A tryptophan on a helix sits at the heart of this site, with hydrophobic side chains, a glutamate and the chain's N-terminal stretch around it. The target is an OmpR/PhoB-type domain-containing protein from an unclassified Streptomyces, possibly just one domain of it, and the binder is a nanobody. All structures and binding effects were computed, not measured.

Target: MTRIPLTPTHWHLVEVLVRNSGRLVSRQQLLEEVWGPSRTTPGHYLRVCMAQLRRKLETDPARPRHFVTAPGKGYRFDP

Starting nanobody: QVQLVESGGGLVQAGDSLRLSCAASGLTISDSFMGWFRQAPGREREFVASIRISDYTTYGTDSVKGRFAISRDNAKNTMYLQMNSLKPEDTAVYYCAAVSLSRGLPLELYWGQGTQVTVSS

Numbering runs sequentially along each chain, not by an antibody scheme. Every swap was made in the nanobody, on the best design so far (the template), and was dropped unless noted.

## Variant 1: Phe33Val + Ile53Trp

Phe33 in CDR1 lay against target Glu15 and Val18, and Ile53 in CDR2 against target Arg3 and Trp11. The modelled interaction became much weaker, with no reliable pose. Lost packing at 33 or crowding at 53 could be responsible.

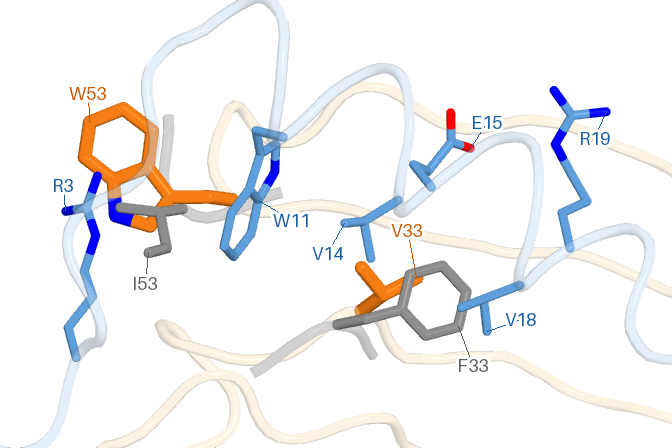
Phe33Val + Ile53Trp near target Arg3, Trp11, Glu15 and Val18, with old side chains gray, new ones orange and target residues blue. Dashes in these pictures mark polar contacts in a single prediction; a bond that most other predictions lack is treated as absent in the text.

## Variant 2: Ser32Trp + Phe33Tyr

Ser32 only grazed target Trp11, while Phe33 covered target Glu15 and Val18. This pair greatly weakened the modelled interaction and left the placement uncertain. There may have been no room for the indole or the added hydroxyl.

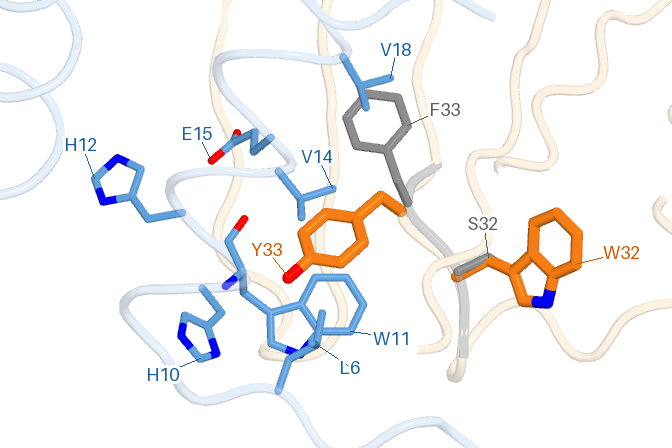
Ser32Trp + Phe33Tyr laid onto the template's pose, near target Trp11, Glu15 and Val18.

## Variant 3: Asp31Glu + Ser32Leu

Asp31 formed a salt bridge with target Arg3, and Ser32 brushed target Trp11. The modelled interaction got weaker, and no dependable pose emerged. Since charge was preserved, side-chain length or bulk seems the likelier problem.

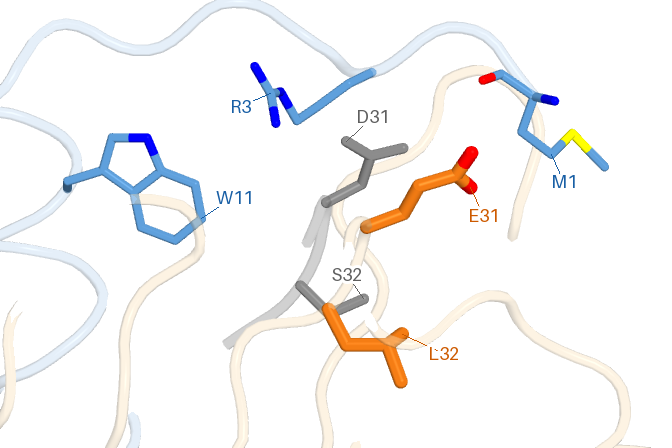
Asp31Glu + Ser32Leu with target Met1, Arg3 and Trp11.

## Variant 4: Ser102Asn + Leu105Met

Both original CDR3 residues rested on target Met1. The result was a weaker modelled interaction. Both replacements still touched Met1, so the contacts don't explain it.

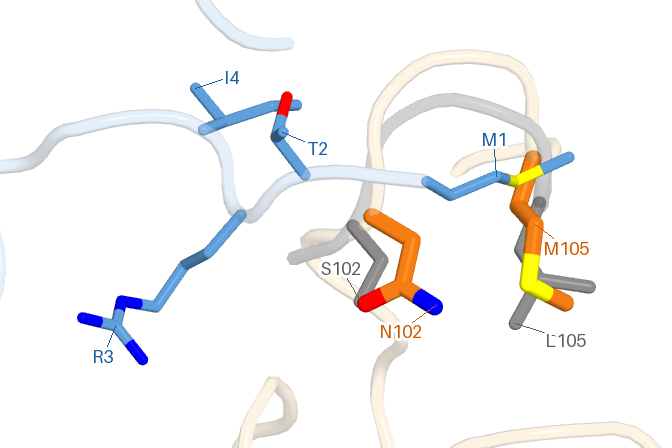
Ser102Asn + Leu105Met beside target Met1 through Ile4.

## Variant 5: Arg52Gln + Leu107Tyr

Arg52 in CDR2 touched target Trp11 and His12 and salt-bridged Glu15. Leu107 in CDR3 met target His66 and Phe67, its backbone hydrogen-bonding to His66. The modelled interaction weakened sharply, leaving no trustworthy pose. Losing the charge or adding a large polar ring may have hurt.

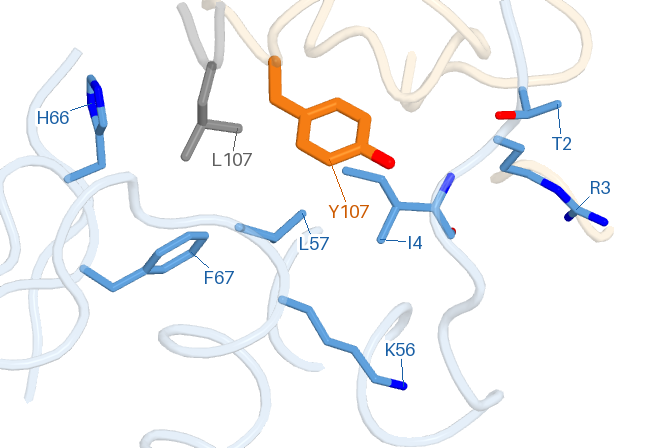
Leu107Tyr laid onto the template's pose, near target Leu57, His66 and Phe67.

## Variant 6: Ile53Leu + Leu101Phe

Ile53 contacted target Arg3 and Trp11. Leu101 in CDR3 sat against target Trp11 and Leu57, with a backbone-to-backbone hydrogen bond to Ile4. The modelled interaction got stronger, and this became the template.

Phe101 kept those contacts and also reached target Leu6 and Val14, while Leu53 retained only Trp11. The ring probably filled the hydrophobic pocket better, though neither swap was tested alone.

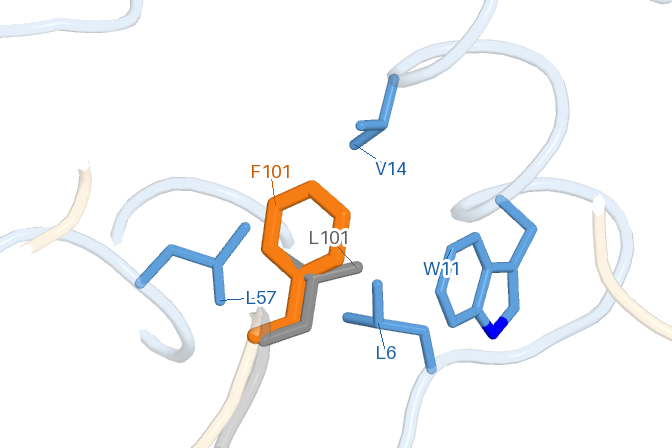
Leu101Phe among target Leu6, Trp11, Val14 and Leu57.

## Variant 7: Thr58Lys + Phe101Ile

Thr58 in CDR2 hydrogen-bonded to target Glu15, and Phe101 occupied the pocket beside target Trp11. A much weaker modelled interaction followed, without a reliable pose. Beta-branched isoleucine may fit that pocket poorly, or lysine may be too long to replace threonine.

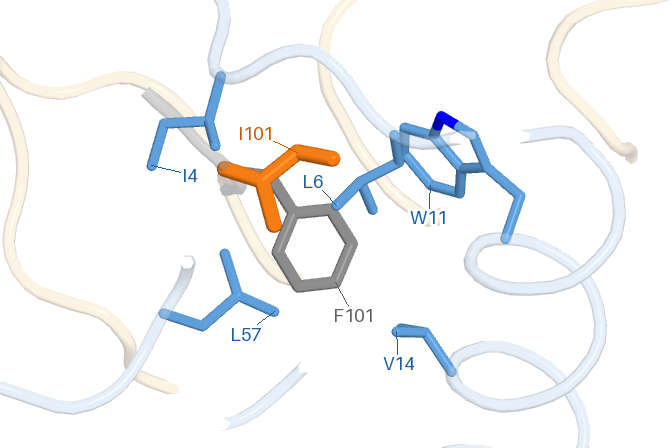
Phe101Ile with target Ile4, Leu6, Trp11, Val14 and Leu57.

## Variant 8: Ser50Thr + Leu107Thr

Ser50 in CDR2 hydrogen-bonded to target Glu15, and Leu107 now lay across target Leu57, His66, Phe67 and Phe77. The modelled interaction hardly changed.

Thr50 traded its hydrogen bond for packing. Thr107 packed less broadly but hydrogen-bonded to the backbone of target Leu57, and nanobody Arg52 gained a hydrogen bond to target His12. Gains and losses plausibly cancelled.

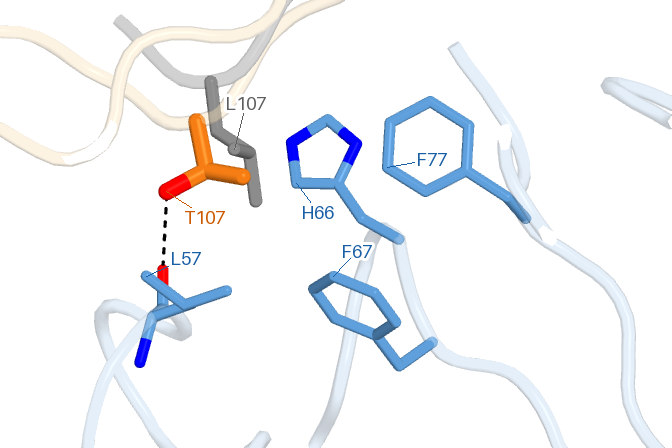
Leu107Thr against target Leu57, His66, Phe67 and Phe77.

## Variant 9: Arg52Asn + Leu107Phe

In this template Arg52 leaned on target Trp11 and His12, and Leu107 on the patch around target Phe67. The modelled interaction came out weaker.

Phe107 kept leucine's contacts. Asn52 hydrogen-bonded to target Glu15, but nanobody Ser50 lost its own bond there, and CDR3 lost some packing on target Phe77 and Met1. Those losses may have outweighed new contacts with target Arg3 and Arg23.

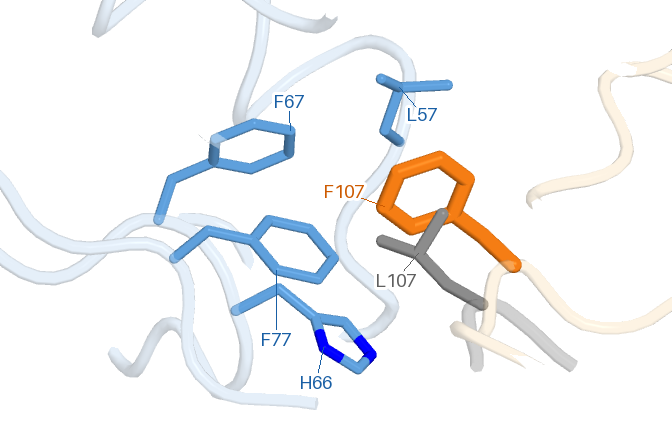
Leu107Phe against target Leu57, His66, Phe67 and Phe77.

## Variant 10: Ser32Leu + Leu107Pro

Ser32 skimmed target Trp11, and the Leu107 backbone hydrogen-bonded to target His66. Here the modelled interaction was far weaker and the pose uncertain. Proline lacks an amide hydrogen and restricts the backbone, so it may have disrupted that bond, although Ser32Leu is also suspect from variant 3.

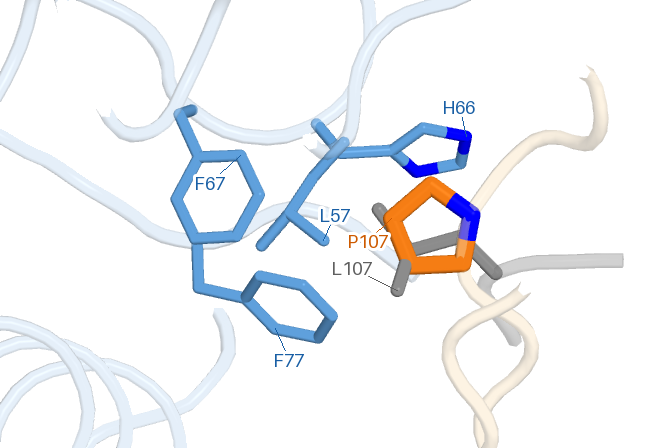
Leu107Pro near target Leu57, His66, Phe67 and Phe77.

## Variant 11: Phe33Trp + Leu105Ile

Phe33 spanned target Glu15, Val18 and Arg19, while Leu105 touched target Met1. Together the swaps strengthened the modelled interaction, and both were carried forward.

Trp33 kept the packing and added a hydrogen bond to Glu15, and Ile105 stayed on Met1. The indole NH is a plausible, unproven source of the gain.

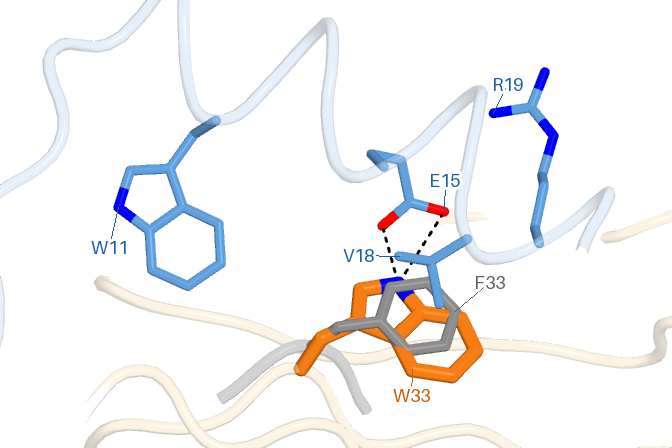
Phe33Trp beside target Trp11, Glu15, Val18 and Arg19.

## Variant 12: Trp33Ser + Leu53Arg

Trp33 covered the target helix around Glu15, and Leu53 met target Trp11. The modelled interaction got much weaker, with no convincing pose. Serine probably left the helix uncovered, and arginine may have been repelled by target Arg3.

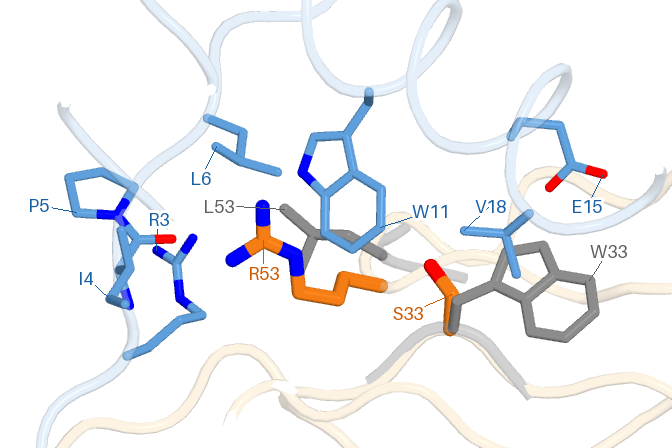
Trp33Ser + Leu53Arg laid onto the template's pose, near target Arg3, Trp11, Glu15 and Val18.

## Variant 13: Arg52Tyr + Thr58Tyr

Arg52 touched target Trp11 and salt-bridged Glu15, while Thr58 now scarcely reached target Glu15 and Arg19. The modelled interaction held about level.

Tyr52 lay against Trp11 and Glu15, and Tyr58 against Arg19. Aromatic packing may have offset the loss of both the salt bridge and nanobody Trp33's hydrogen bond.

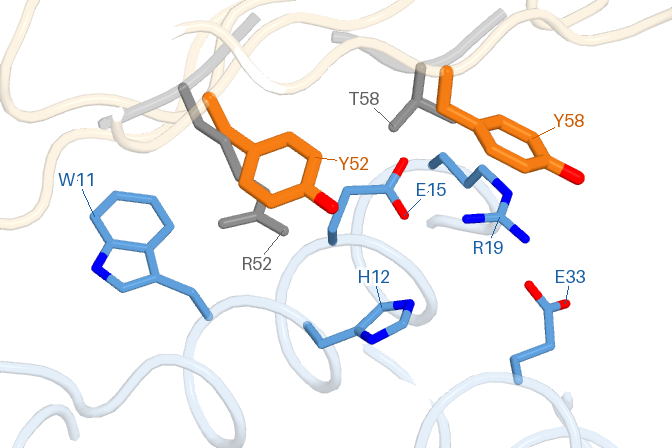
Arg52Tyr + Thr58Tyr with target Trp11, His12, Glu15 and Arg19.

## Variant 14: Gly26Thr + Arg103Tyr

Gly26 in CDR1 grazed target Met1. Arg103 in CDR3 paired backbones with target Thr2 and touched Ile4. There was little change in the modelled interaction.

Thr26 made no lasting contact. Tyr103 added packing on target Thr2 and Arg3 and kept the backbone bond, which may matter more here than the side chain.

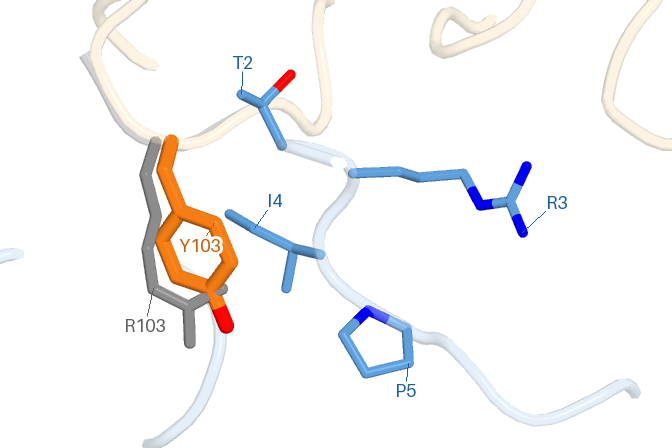
Arg103Tyr alongside target Thr2 through Pro5.

## Variant 15: Leu53Ile + Leu109Arg

Leu53 rested on target Trp11, and Leu109 in CDR3 on target Pro79. The modelled interaction weakened greatly.

Ile53 regained target Arg3 and Arg109 moved to target Ser21, while nanobody Asp31 and Arg52 lost their salt bridges. Because the starting design accommodated Ile53, the new charge at 109 seems the likelier cause.

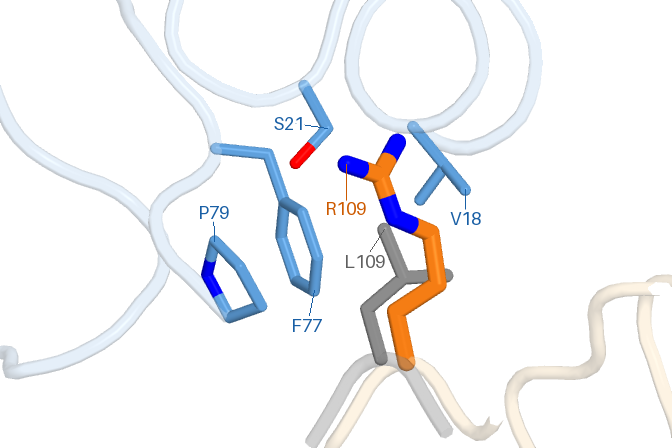
Leu109Arg near target Val18, Ser21, Phe77 and Pro79.

## Variant 16: Phe101Leu + Leu107Tyr

Phe101 filled the pocket by target Trp11, and Leu107 contacted target Leu57, His66 and Phe67. The modelled interaction was much weaker, with no credible pose. Leucine probably gave up pocket packing, but it had supported a pose originally, so suspicion also falls on Tyr107, shared with variant 5.

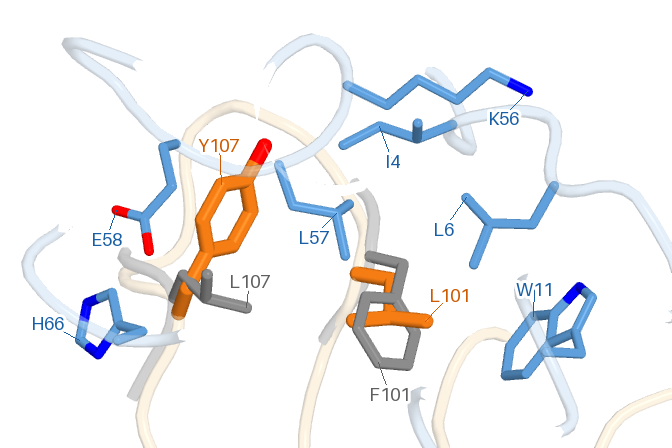
Phe101Leu + Leu107Tyr with target Leu6, Trp11, Leu57 and His66.

## Variant 17: Trp33Ile + Gly35Leu

Trp33 hydrogen-bonded to target Glu15 and covered Val18 and Arg19, whereas Gly35 in CDR1 had no stable contact. The modelled interaction became much stronger, making this the template.

Leu35 took over Val18 and Arg19, and Ile33 settled against target Trp11, Val14 and Glu15. The aliphatic pair apparently fitted the helix better than one large ring, despite losing the indole's hydrogen bond and nanobody Arg52's salt bridge.

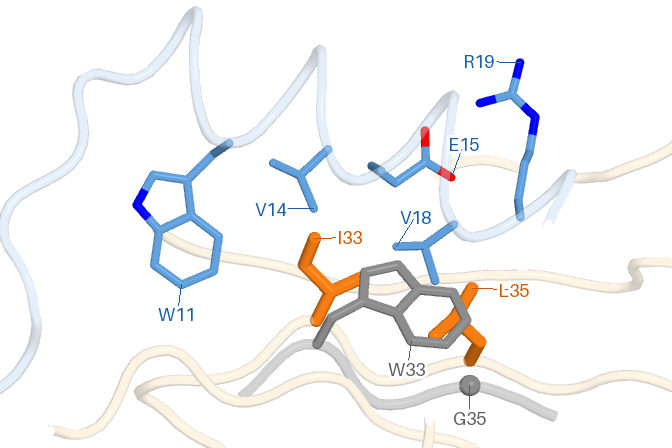
Trp33Ile + Gly35Leu along target Trp11, Val14, Glu15, Val18 and Arg19.

## Variant 18: Thr58Asn + Phe101Asp

Thr58 lightly touched target Glu15 and Arg19, and Phe101 nestled among target Leu6, Trp11, Val14 and Leu57. The swaps left the modelled interaction far weaker.

Asn58 remained peripheral, Asp101 kept only Trp11, and nanobody Asp31 lost target Arg3. Placing a carboxylate in a hydrophobic pocket was probably the main cost.

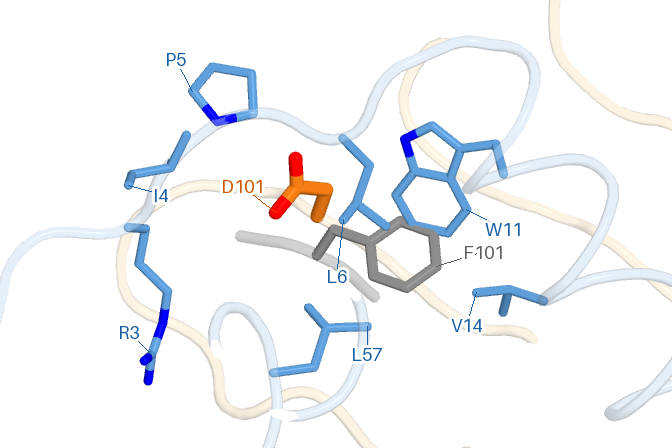
Phe101Asp with target Ile4, Leu6, Trp11, Val14 and Leu57.

## What the predictions favor

Variant 17 was the best overall, with a much stronger modelled interaction than the start and a confidently predicted interface. It carried Phe33Ile + Gly35Leu + Ile53Leu + Leu101Phe + Leu105Ile.

Final nanobody: QVQLVESGGGLVQAGDSLRLSCAASGLTISDSIMLWFRQAPGREREFVASIRLSDYTTYGTDSVKGRFAISRDNAKNTMYLQMNSLKPEDTAVYYCAAVSFSRGIPLELYWGQGTQVTVSS

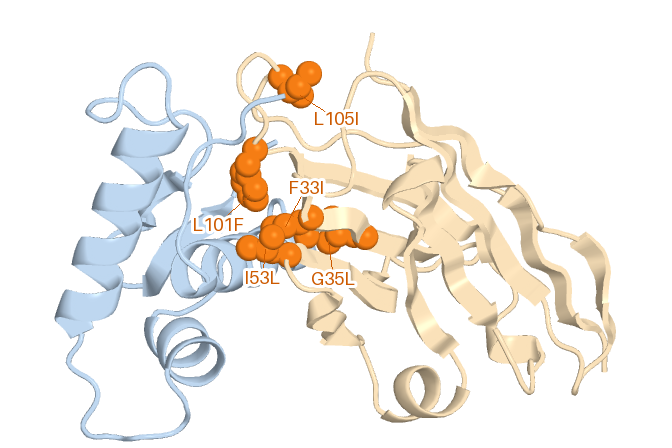
The final complex, with the target pale blue, the nanobody pale orange and side chains that differ from the start as orange spheres.

Swaps always came in pairs, so individual preferences are inferred. The predictions favor hydrophobic coverage around target Trp11: phenylalanine at nanobody position 101 for the pocket, isoleucine at 33 with leucine at 35 along the helix, and leucine at 53. Nanobody Leu107 suits the patch at target His66 and Phe67, though threonine was tolerated.

Polar contacts frame that core. The backbones of nanobody residues 101 and 103 pair with target Ile4 and Thr2, while nanobody Asp31, Glu44 and Ser50 meet target Arg3, Arg23 and Glu15, respectively. The salt bridge from nanobody Arg52 appeared dispensable.

On the nanobody, the predictions argue against charge at 53, 101 or 109, bulk at 32, a small side chain at 33, and proline or tyrosine at 107.